# Mutating a nanobody against a DUF222 domain-containing protein

The surface this nanobody covers is built from helices and their connecting loops, with aromatic and aliphatic side chains lying among acidic and basic ones. It belongs to a DUF222 domain-containing protein from Micrococcaceae, and the sequence here may be a single domain of that protein.

Target sequence: MSALRDEARAPNTAPERLTELAHLEGDRGDIDSDAGWCREYVAANINTPLATLQELAADMNDCMARRNAAKNPMLDKATLWLMIEDRDDLTADAARERLGLAPKPRLNAIARAVHIPVVDPKTGRIIR

Starting nanobody: EVQLVESGGGVVQPGGSLRLSCAASGFTISSNNMYWYRQAAGIERELIASITDSGQTAYVKSVKGRFTISRDNSENTMYLQMNSLRAEDTGLYYCAKQGDGGFPFFHPDPDLIDYWGQGTLVTVSS

Predicted complex (target, then binder):
């Protein structure tokens, strides 16, 4: 584990340092690069500044960062309200849970099931 | 009760191919991030490939272009297609899953993994 990844994950890392770690250069899909690791850990860190969490919550190229930001107790309610219809269903579900709302209705799945049926991956059966 | 069962390991010559399988039960793989880790002798387990619930993949450089992580949601099974195998690919291969109660990561360190398979041995020797 790299020192940068350890730092991003540590509960006592300074808030300004966490912001720096969220902006490392590198390919987020490259497991050898610290950039993706650190963004996800910063999104989950309780010391991460609100502005940095809001930036991560808005990153439409990184659904894991958005999900982690939505689960972070420090993210503000107004930002959570912007996320309840996130295109990533699990990000939307995380935001809704924080707001006391039901999970995202599977209307997107139901609408697609009119044209593309929803299949239970365990059984292979059409759910709707 | 989450279970992960790897299979498909064996002995193969350099340049050969193997396909590893990870049969999952107790959860739906399409709703989870899933991972392959590798452990060579005397080394800690290392993440080598990951696949998100949305199908996004990541690899370490040493396997990128040679290994392909995939899944078959109808069979609730994850795969690792390993081509152009090298001696340094020898090791125990594990599939892995985080538990439901924490932060989901694309890049989890091993201590963040809650469920491991038993491992399947891959030996690449001439």

Every structure and every effect on binding described here is a computed prediction, and none is measured. Numbering runs sequentially along each chain and follows no antibody scheme.

At the start, the binder's CDR3 loop supplies most of the contacts, while CDR2 and nearby framework residues meet the target around I31 and M64. Each variant is made from, and compared with, the best design so far, called the reference.

## D109→E

Binder D109, in CDR3, forms a salt bridge with target R9, lies against M1 and W37, and hydrogen-bonds to Y41. Lengthening it to glutamate is predicted to be beneficial.

E109 pairs with target R5 instead and rests on both W37 and Y41, keeping a backbone hydrogen bond to the latter. Binder P104 also gains contact with target M64. The extra methylene probably lets the side chain lie along the rings while its charge reaches an arginine. This variant becomes the reference.

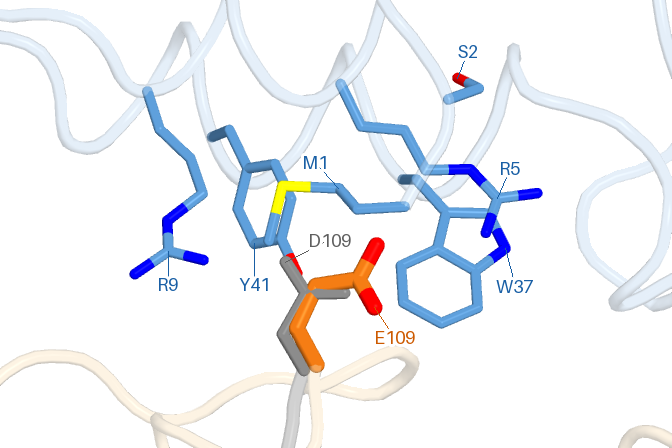
D109→E beside target R5, R9, W37 and Y41, with the old side chain gray, the new one orange and target residues blue. Throughout, dashed lines are the polar contacts of just the one model drawn; only those that persist from model to model count as bonds in the text.

## F105→H and L112→I

In CDR3, F105 sits against target E40, Y41 and A44, and L112 against target R9 and Y41. The double mutation is predicted to be strongly deleterious.

The variant cannot be placed reliably on the target, so its contacts are unknown. Putting a polar ring in place of a phenyl group may be costly, but the two mutations cannot be separated here. Neither is kept.

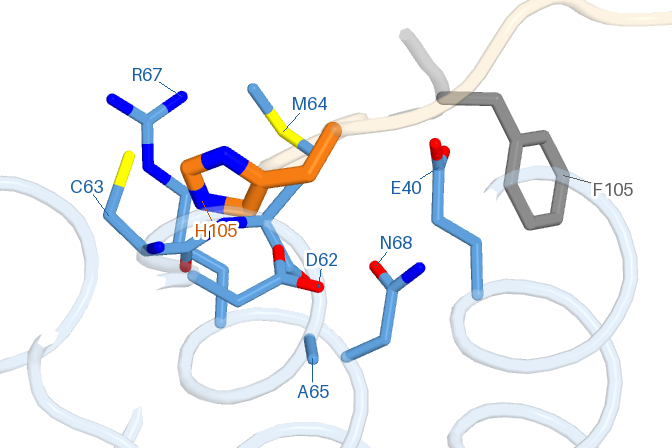
F105→H, with the variant laid onto the earlier design's pose, near target E40, M64, R67 and N68.

## P104→H and F106→M

CDR3 residue P104 touches target M64, R67 and K71 and makes a backbone hydrogen bond to N68, while F106 makes one to target E40. Together, the mutations are predicted to boost binding.

Both backbone bonds persist. H104 trades proline's packing for a hydrogen bond to target K71, and binder G102 gains a backbone bond to the same lysine. These polar links may explain the gain, although neither mutation can be credited alone. Both enter the reference.

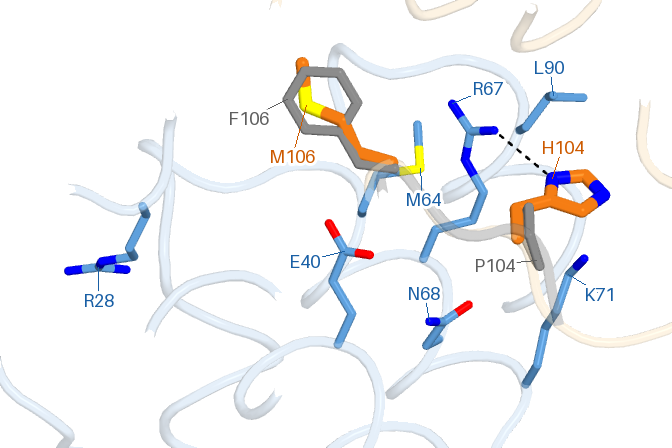
P104→H and F106→M with target E40, M64, R67, N68 and K71.

## D111→W

D111, further along CDR3, forms a salt bridge with target R9. The tryptophan variant is expected to be a weaker binder.

W111 lies against R9 but cannot balance its charge. Binder E109 switches from target R5 to R9 and loses its hold on Y41. The aspartate may therefore serve twice, satisfying R9 and leaving E109 free for other partners. D111 stays.

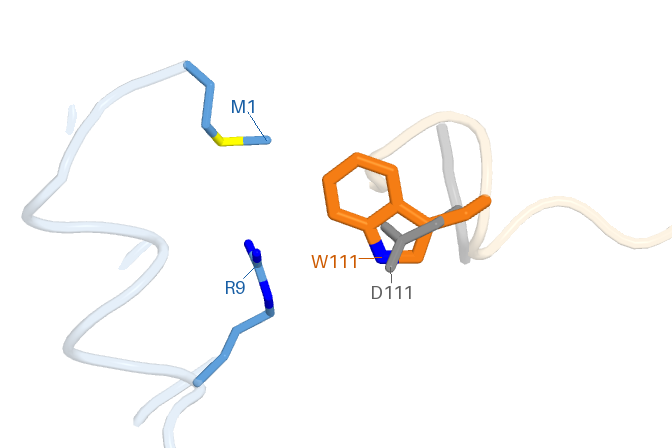
D111→W beside target M1 and R9.

## L112→D

Binder L112 rests on target R9 and Y41. Replacing it with aspartate is predicted to diminish binding.

D112 forms a salt bridge with R9, but binder D111 loses its own, and neither D112 nor E109 now touches target Y41. New links from binder Y59 to target G29 and from binder K64 to target D27 do not compensate. The added acid seems merely to replace an existing charge pair at the cost of nonpolar packing, and it is not kept.

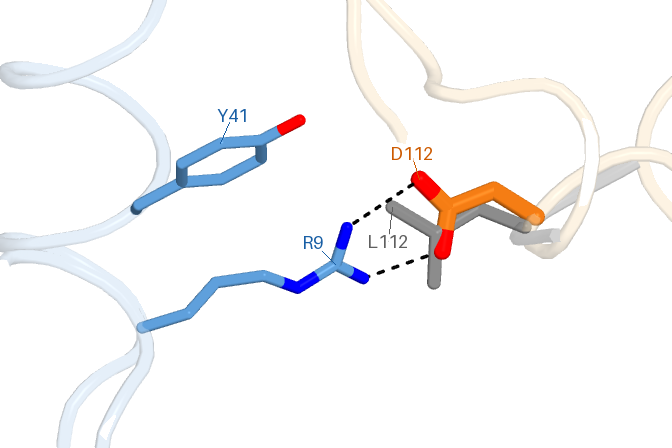
L112→D beside target R9 and Y41.

## G102→F

G102, in CDR3, meets the target only through a backbone hydrogen bond to K71. Phenylalanine here is predicted to be neutral.

The bond survives, and the new ring leans on K71. There appears to be room for a large side chain, but covering a flexible lysine probably earns little. The reference keeps glycine.

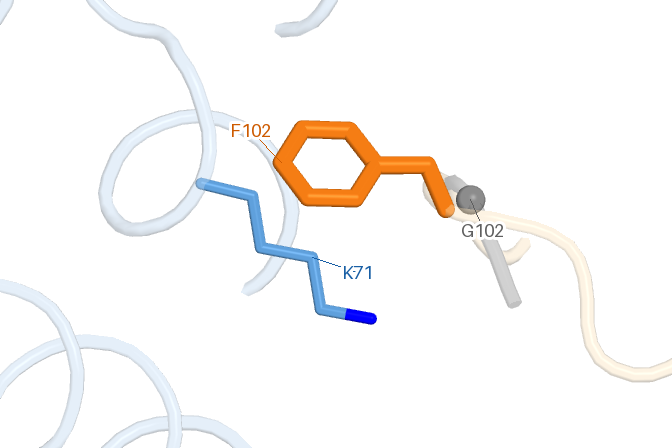
G102→F beside target K71.

## G102→E and L112→R

This variant places charges at G102, the backbone partner of target K71, and at L112, which contacts target R9 and Y41. It is a much poorer predicted binder.

E102 keeps the backbone bond without adding a salt bridge. R112 brings a positive charge close to target R9, and binder F105 loses contact with target A44. Repulsion between the arginines is a plausible cause, although R112 is not tested alone. Both mutations are dropped.

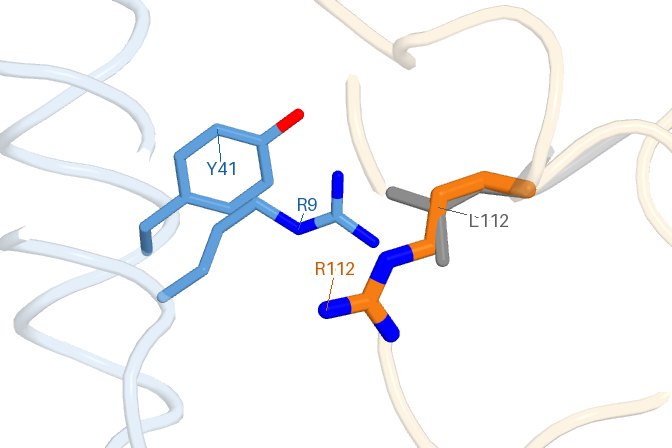
L112→R beside target R9 and Y41.

## F105→E

The ring of binder F105 lies on the target helix that carries E40, Y41 and A44. Glutamate in its place is predicted to be very harmful.

No dependable arrangement of the complex emerges, so any explanation rests on general chemistry. The mutation removes a broad nonpolar surface and would put a negative charge near target E40. F105 is retained.

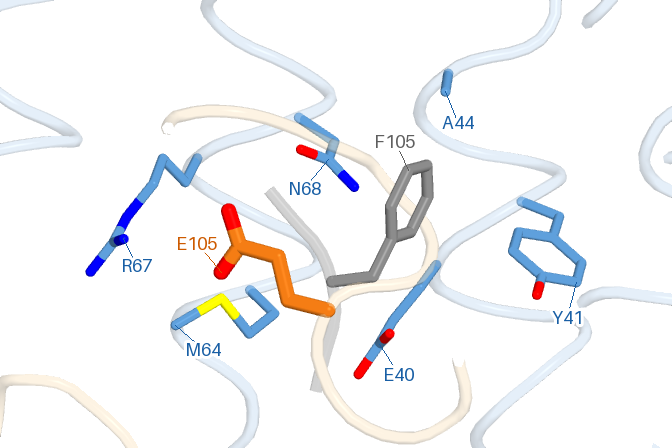
F105→E, with the variant laid onto the earlier design's pose, near target E40, Y41 and A44.

## F103→L

F103, in CDR3, spans target A44, N68, K71 and N72. With leucine here, the design is expected to be a far weaker binder.

L103 still touches the first three but no longer reaches N72. Binder F105 also loses target A44, and binder E109 loses its salt bridge to target R5. Hydrophobicity alone seems insufficient: the larger, flat ring may seat the rest of the loop. The reference is unchanged.

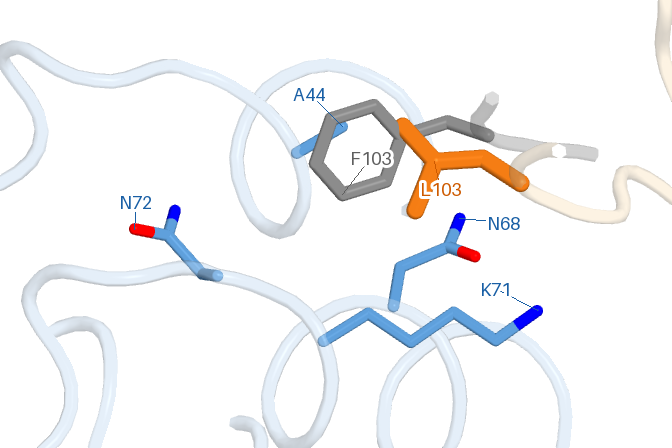
F103→L among target A44, N68, K71 and N72.

## M106→N

Binder M106 contacts target E40 through a backbone hydrogen bond. The change to asparagine is predicted to be deleterious.

N106 keeps that bond, adds another to E40, and touches both E40 and target M64. However, binder H107 loses its hydrogen bonds to E40, and binder Y59 loses its backbone pairing with target I31. The amide probably competes with its neighbour for the same acid, so a local gain becomes a net loss. M106 stays.

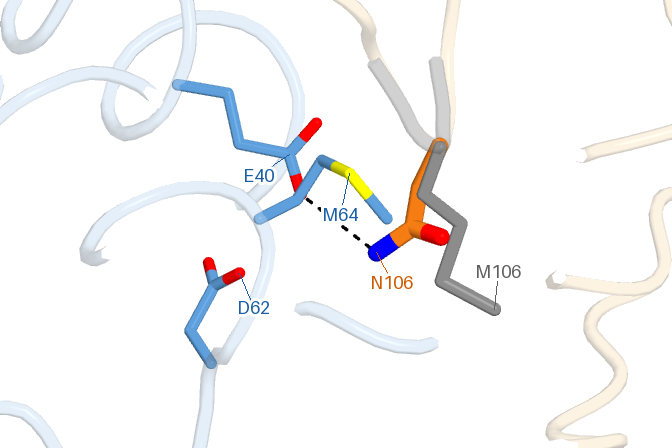
M106→N beside target E40, D62 and M64.

## H107→F

CDR3 residue H107 nestles against target I31, G36, W37 and E40. It hydrogen-bonds to E40 and to the backbone of target R28, and has backbone bonds to E40 and Y41. Phenylalanine is predicted to be helpful.

F107 gives up the side-chain hydrogen bonds but keeps the backbone ones, and its ring fits against target G29, I31, G36 and W37. The backbone bond between binder Y59 and target I31 is lost. A site lined by glycines, isoleucine and tryptophan plausibly prefers a nonpolar ring, which is easier to remove from water. F107 joins the reference.

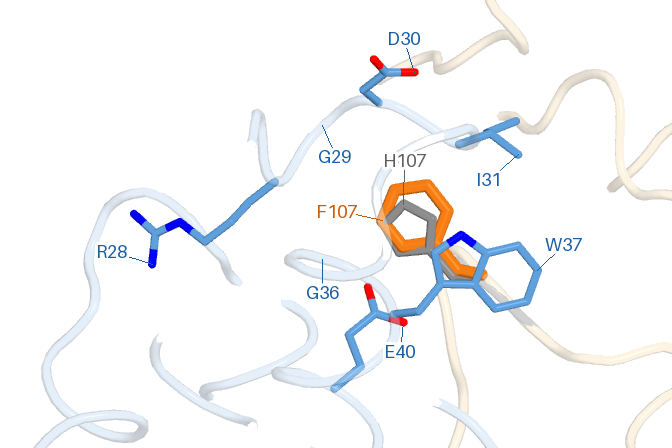
H107→F among target R28, G29, I31, G36, W37 and E40.

## L112→V

Binder L112 covers parts of target R9 and Y41. Shortening it to valine is predicted to diminish binding.

V112 only grazes R9 and misses Y41, while binder E109 comes against R9 and loses its salt bridge to target R5. Valine is nonpolar but, like aspartate, apparently cannot reproduce leucine's packing across both residues. Leucine is kept.

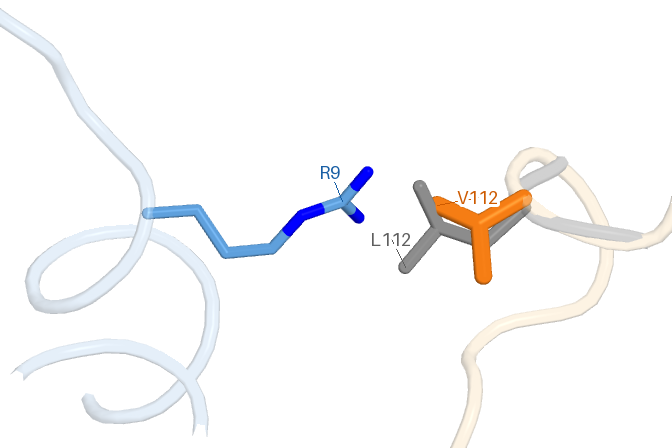
L112→V beside target R9, with the old binder laid onto the new pose.

## Y59→I and F107→W

Y59, in CDR2, only brushes target D30 and I31, whereas F107 sits against target G29, I31, G36 and W37. The pair of mutations is predicted to be highly deleterious.

I59 remains marginal. W107 keeps the ring contacts but loses the backbone bond to target E40, and binder A58 and V60 lose contact with target I31 and D32, respectively. The bulkier indole may push these surfaces apart, though this variant alone cannot assign the blame. Neither mutation is carried forward.

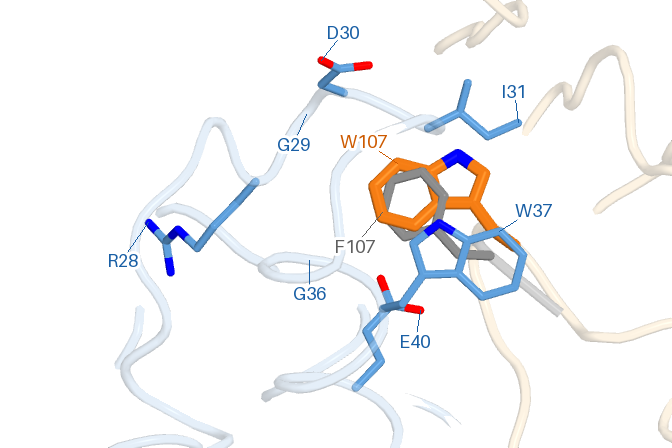
F107→W among target G29, I31, G36, W37 and E40.

## A58→I

The small CDR2 residue A58 touches target I31. The isoleucine variant is a much poorer predicted binder.

I58 still touches I31, and binder N33 gains contact with target M64, so the contacts do not explain the result. One possibility is that a branched side chain crowds a closely fitting spot. Alanine stays.

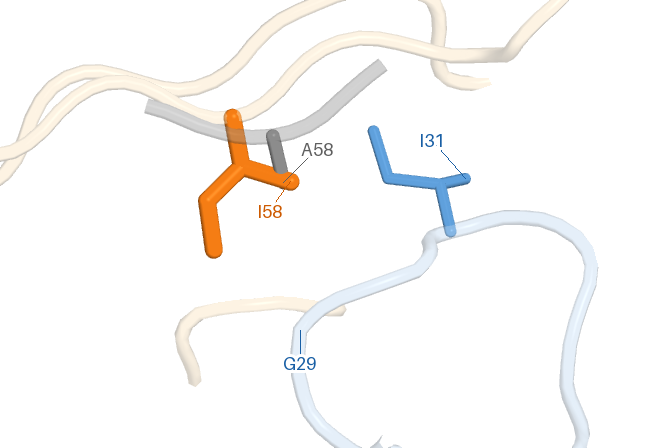
A58→I beside target G29 and I31.

## F107→L

Binder F107 presents its ring to target G29, I31, G36 and W37. Leucine is predicted to diminish binding sharply.

L107 keeps the backbone bonds to target E40 and Y41 but loses G29. Contacts appear elsewhere, from binder D53, K61 and M106 to target L90, D30 and M64, respectively, without making up the difference. The site probably needs the reach and flatness of a ring, and the mutation is dropped.

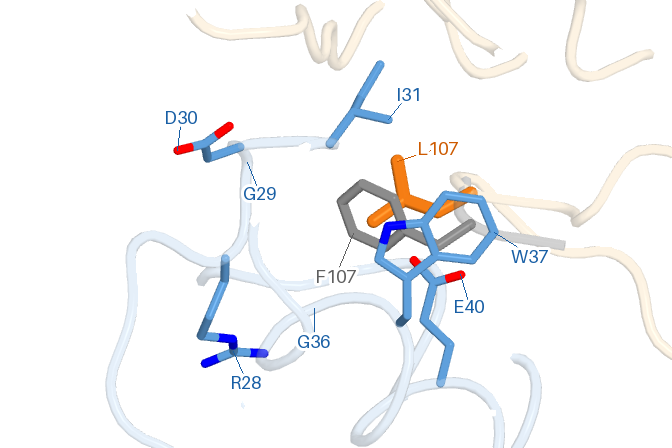
F107→L among target G29, I31, G36, W37 and E40.

## T52→N

T52, in CDR2, lies against target M64. Asparagine here is predicted to be harmless, though it brings no gain.

N52 makes only glancing contact with target C63 and M64. Since loosening this contact changes so little, it probably contributes little. The reference keeps threonine.

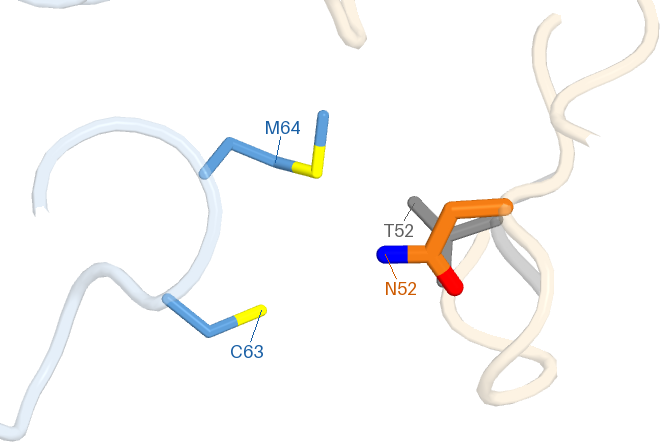
T52→N beside target C63 and M64.

## F107→W

Tryptophan now replaces binder F107 with Y59 left intact. The phenylalanine contacts target G29, I31, G36 and W37 and has backbone bonds to E40 and Y41. This variant is expected to be a much weaker binder.

W107 retains I31, W37 and the Y41 bond but loses G29, G36 and the E40 bond. Binder V60 again parts from target D32. The indole seems too large to sit as the phenyl ring does, which could also account for the earlier double mutant. F107 is retained.

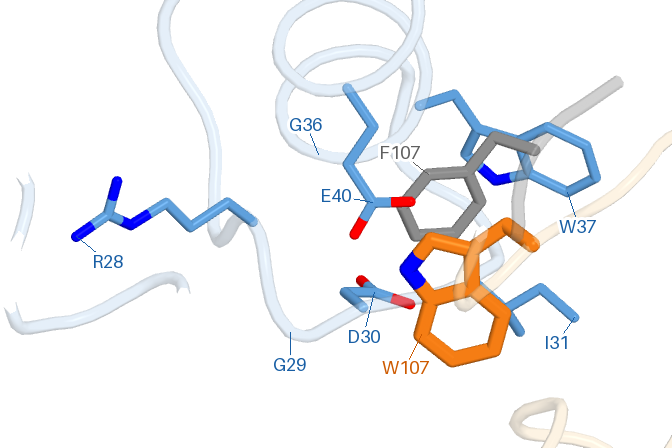
F107→W as a single mutation, among target G29, I31, G36, W37 and E40.

## The resulting design: D109→E, P104→H, F106→M and H107→F

The best design overall carries four mutations, all in CDR3. It is a far better predicted binder than the starting nanobody, and its interface is modelled with confidence. In this complex H104 keeps its backbone bond to target N68, but its hydrogen bond to K71 is no longer seen.

Final nanobody: EVQLVESGGGVVQPGGSLRLSCAASGFTISSNNMYWYRQAAGIERELIASITDSGQTAYVKSVKGRFTISRDNSENTMYLQMNSLRAEDTGLYYCAKQGDGGFHFMFPEPDLIDYWGQGTLVTVSS

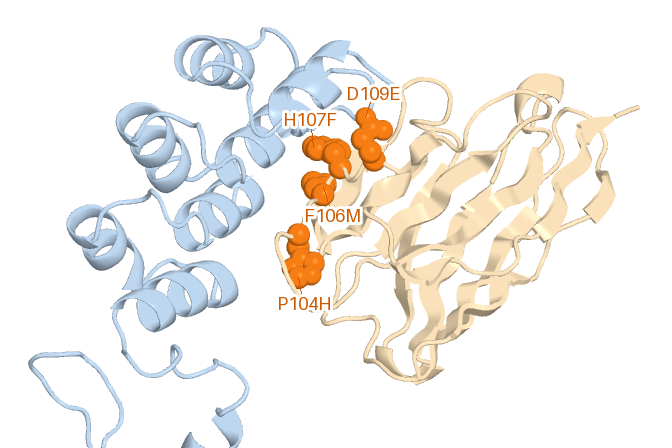
The whole final complex, with the target pale blue, the binder pale orange and the side chains that differ from the start as orange spheres.

## What this target wants from a binder

The predictions favor a CDR3 built around three phenylalanines. F103 spans target A44, N68, K71 and N72, F105 lies on target E40, Y41 and A44, and F107 fits against target G29, I31, G36 and W37. Shape appears to matter as well as hydrophobicity: leucine at 103 or 107, tryptophan at 107 and glutamate at 105 all carry large predicted costs.

Around those rings, the predictions favor preserving backbone hydrogen bonds to target E40, Y41, N68 and K71. Binder H104 and M106 suit this arrangement as a pair, whereas asparagine at 106 seems to disturb it. Near target R5 and R9, the preferred pattern is one acid for each arginine, binder E109 and D111, with leucine at 112 covering R9 and Y41. Removing the acid at 111, or making 112 shorter or charged, is disfavored.

Outside CDR3, binder L47, A58 and V60 gather around target I31, and the predictions favor keeping position 58 small. Binder D53 and K61 form salt bridges with target R67 and D30, though their importance is untested. Positions 52 and 102 each tolerate the one substitution made there alone. Throughout, the predictions favor side chains that fit without taking partners from their neighbours.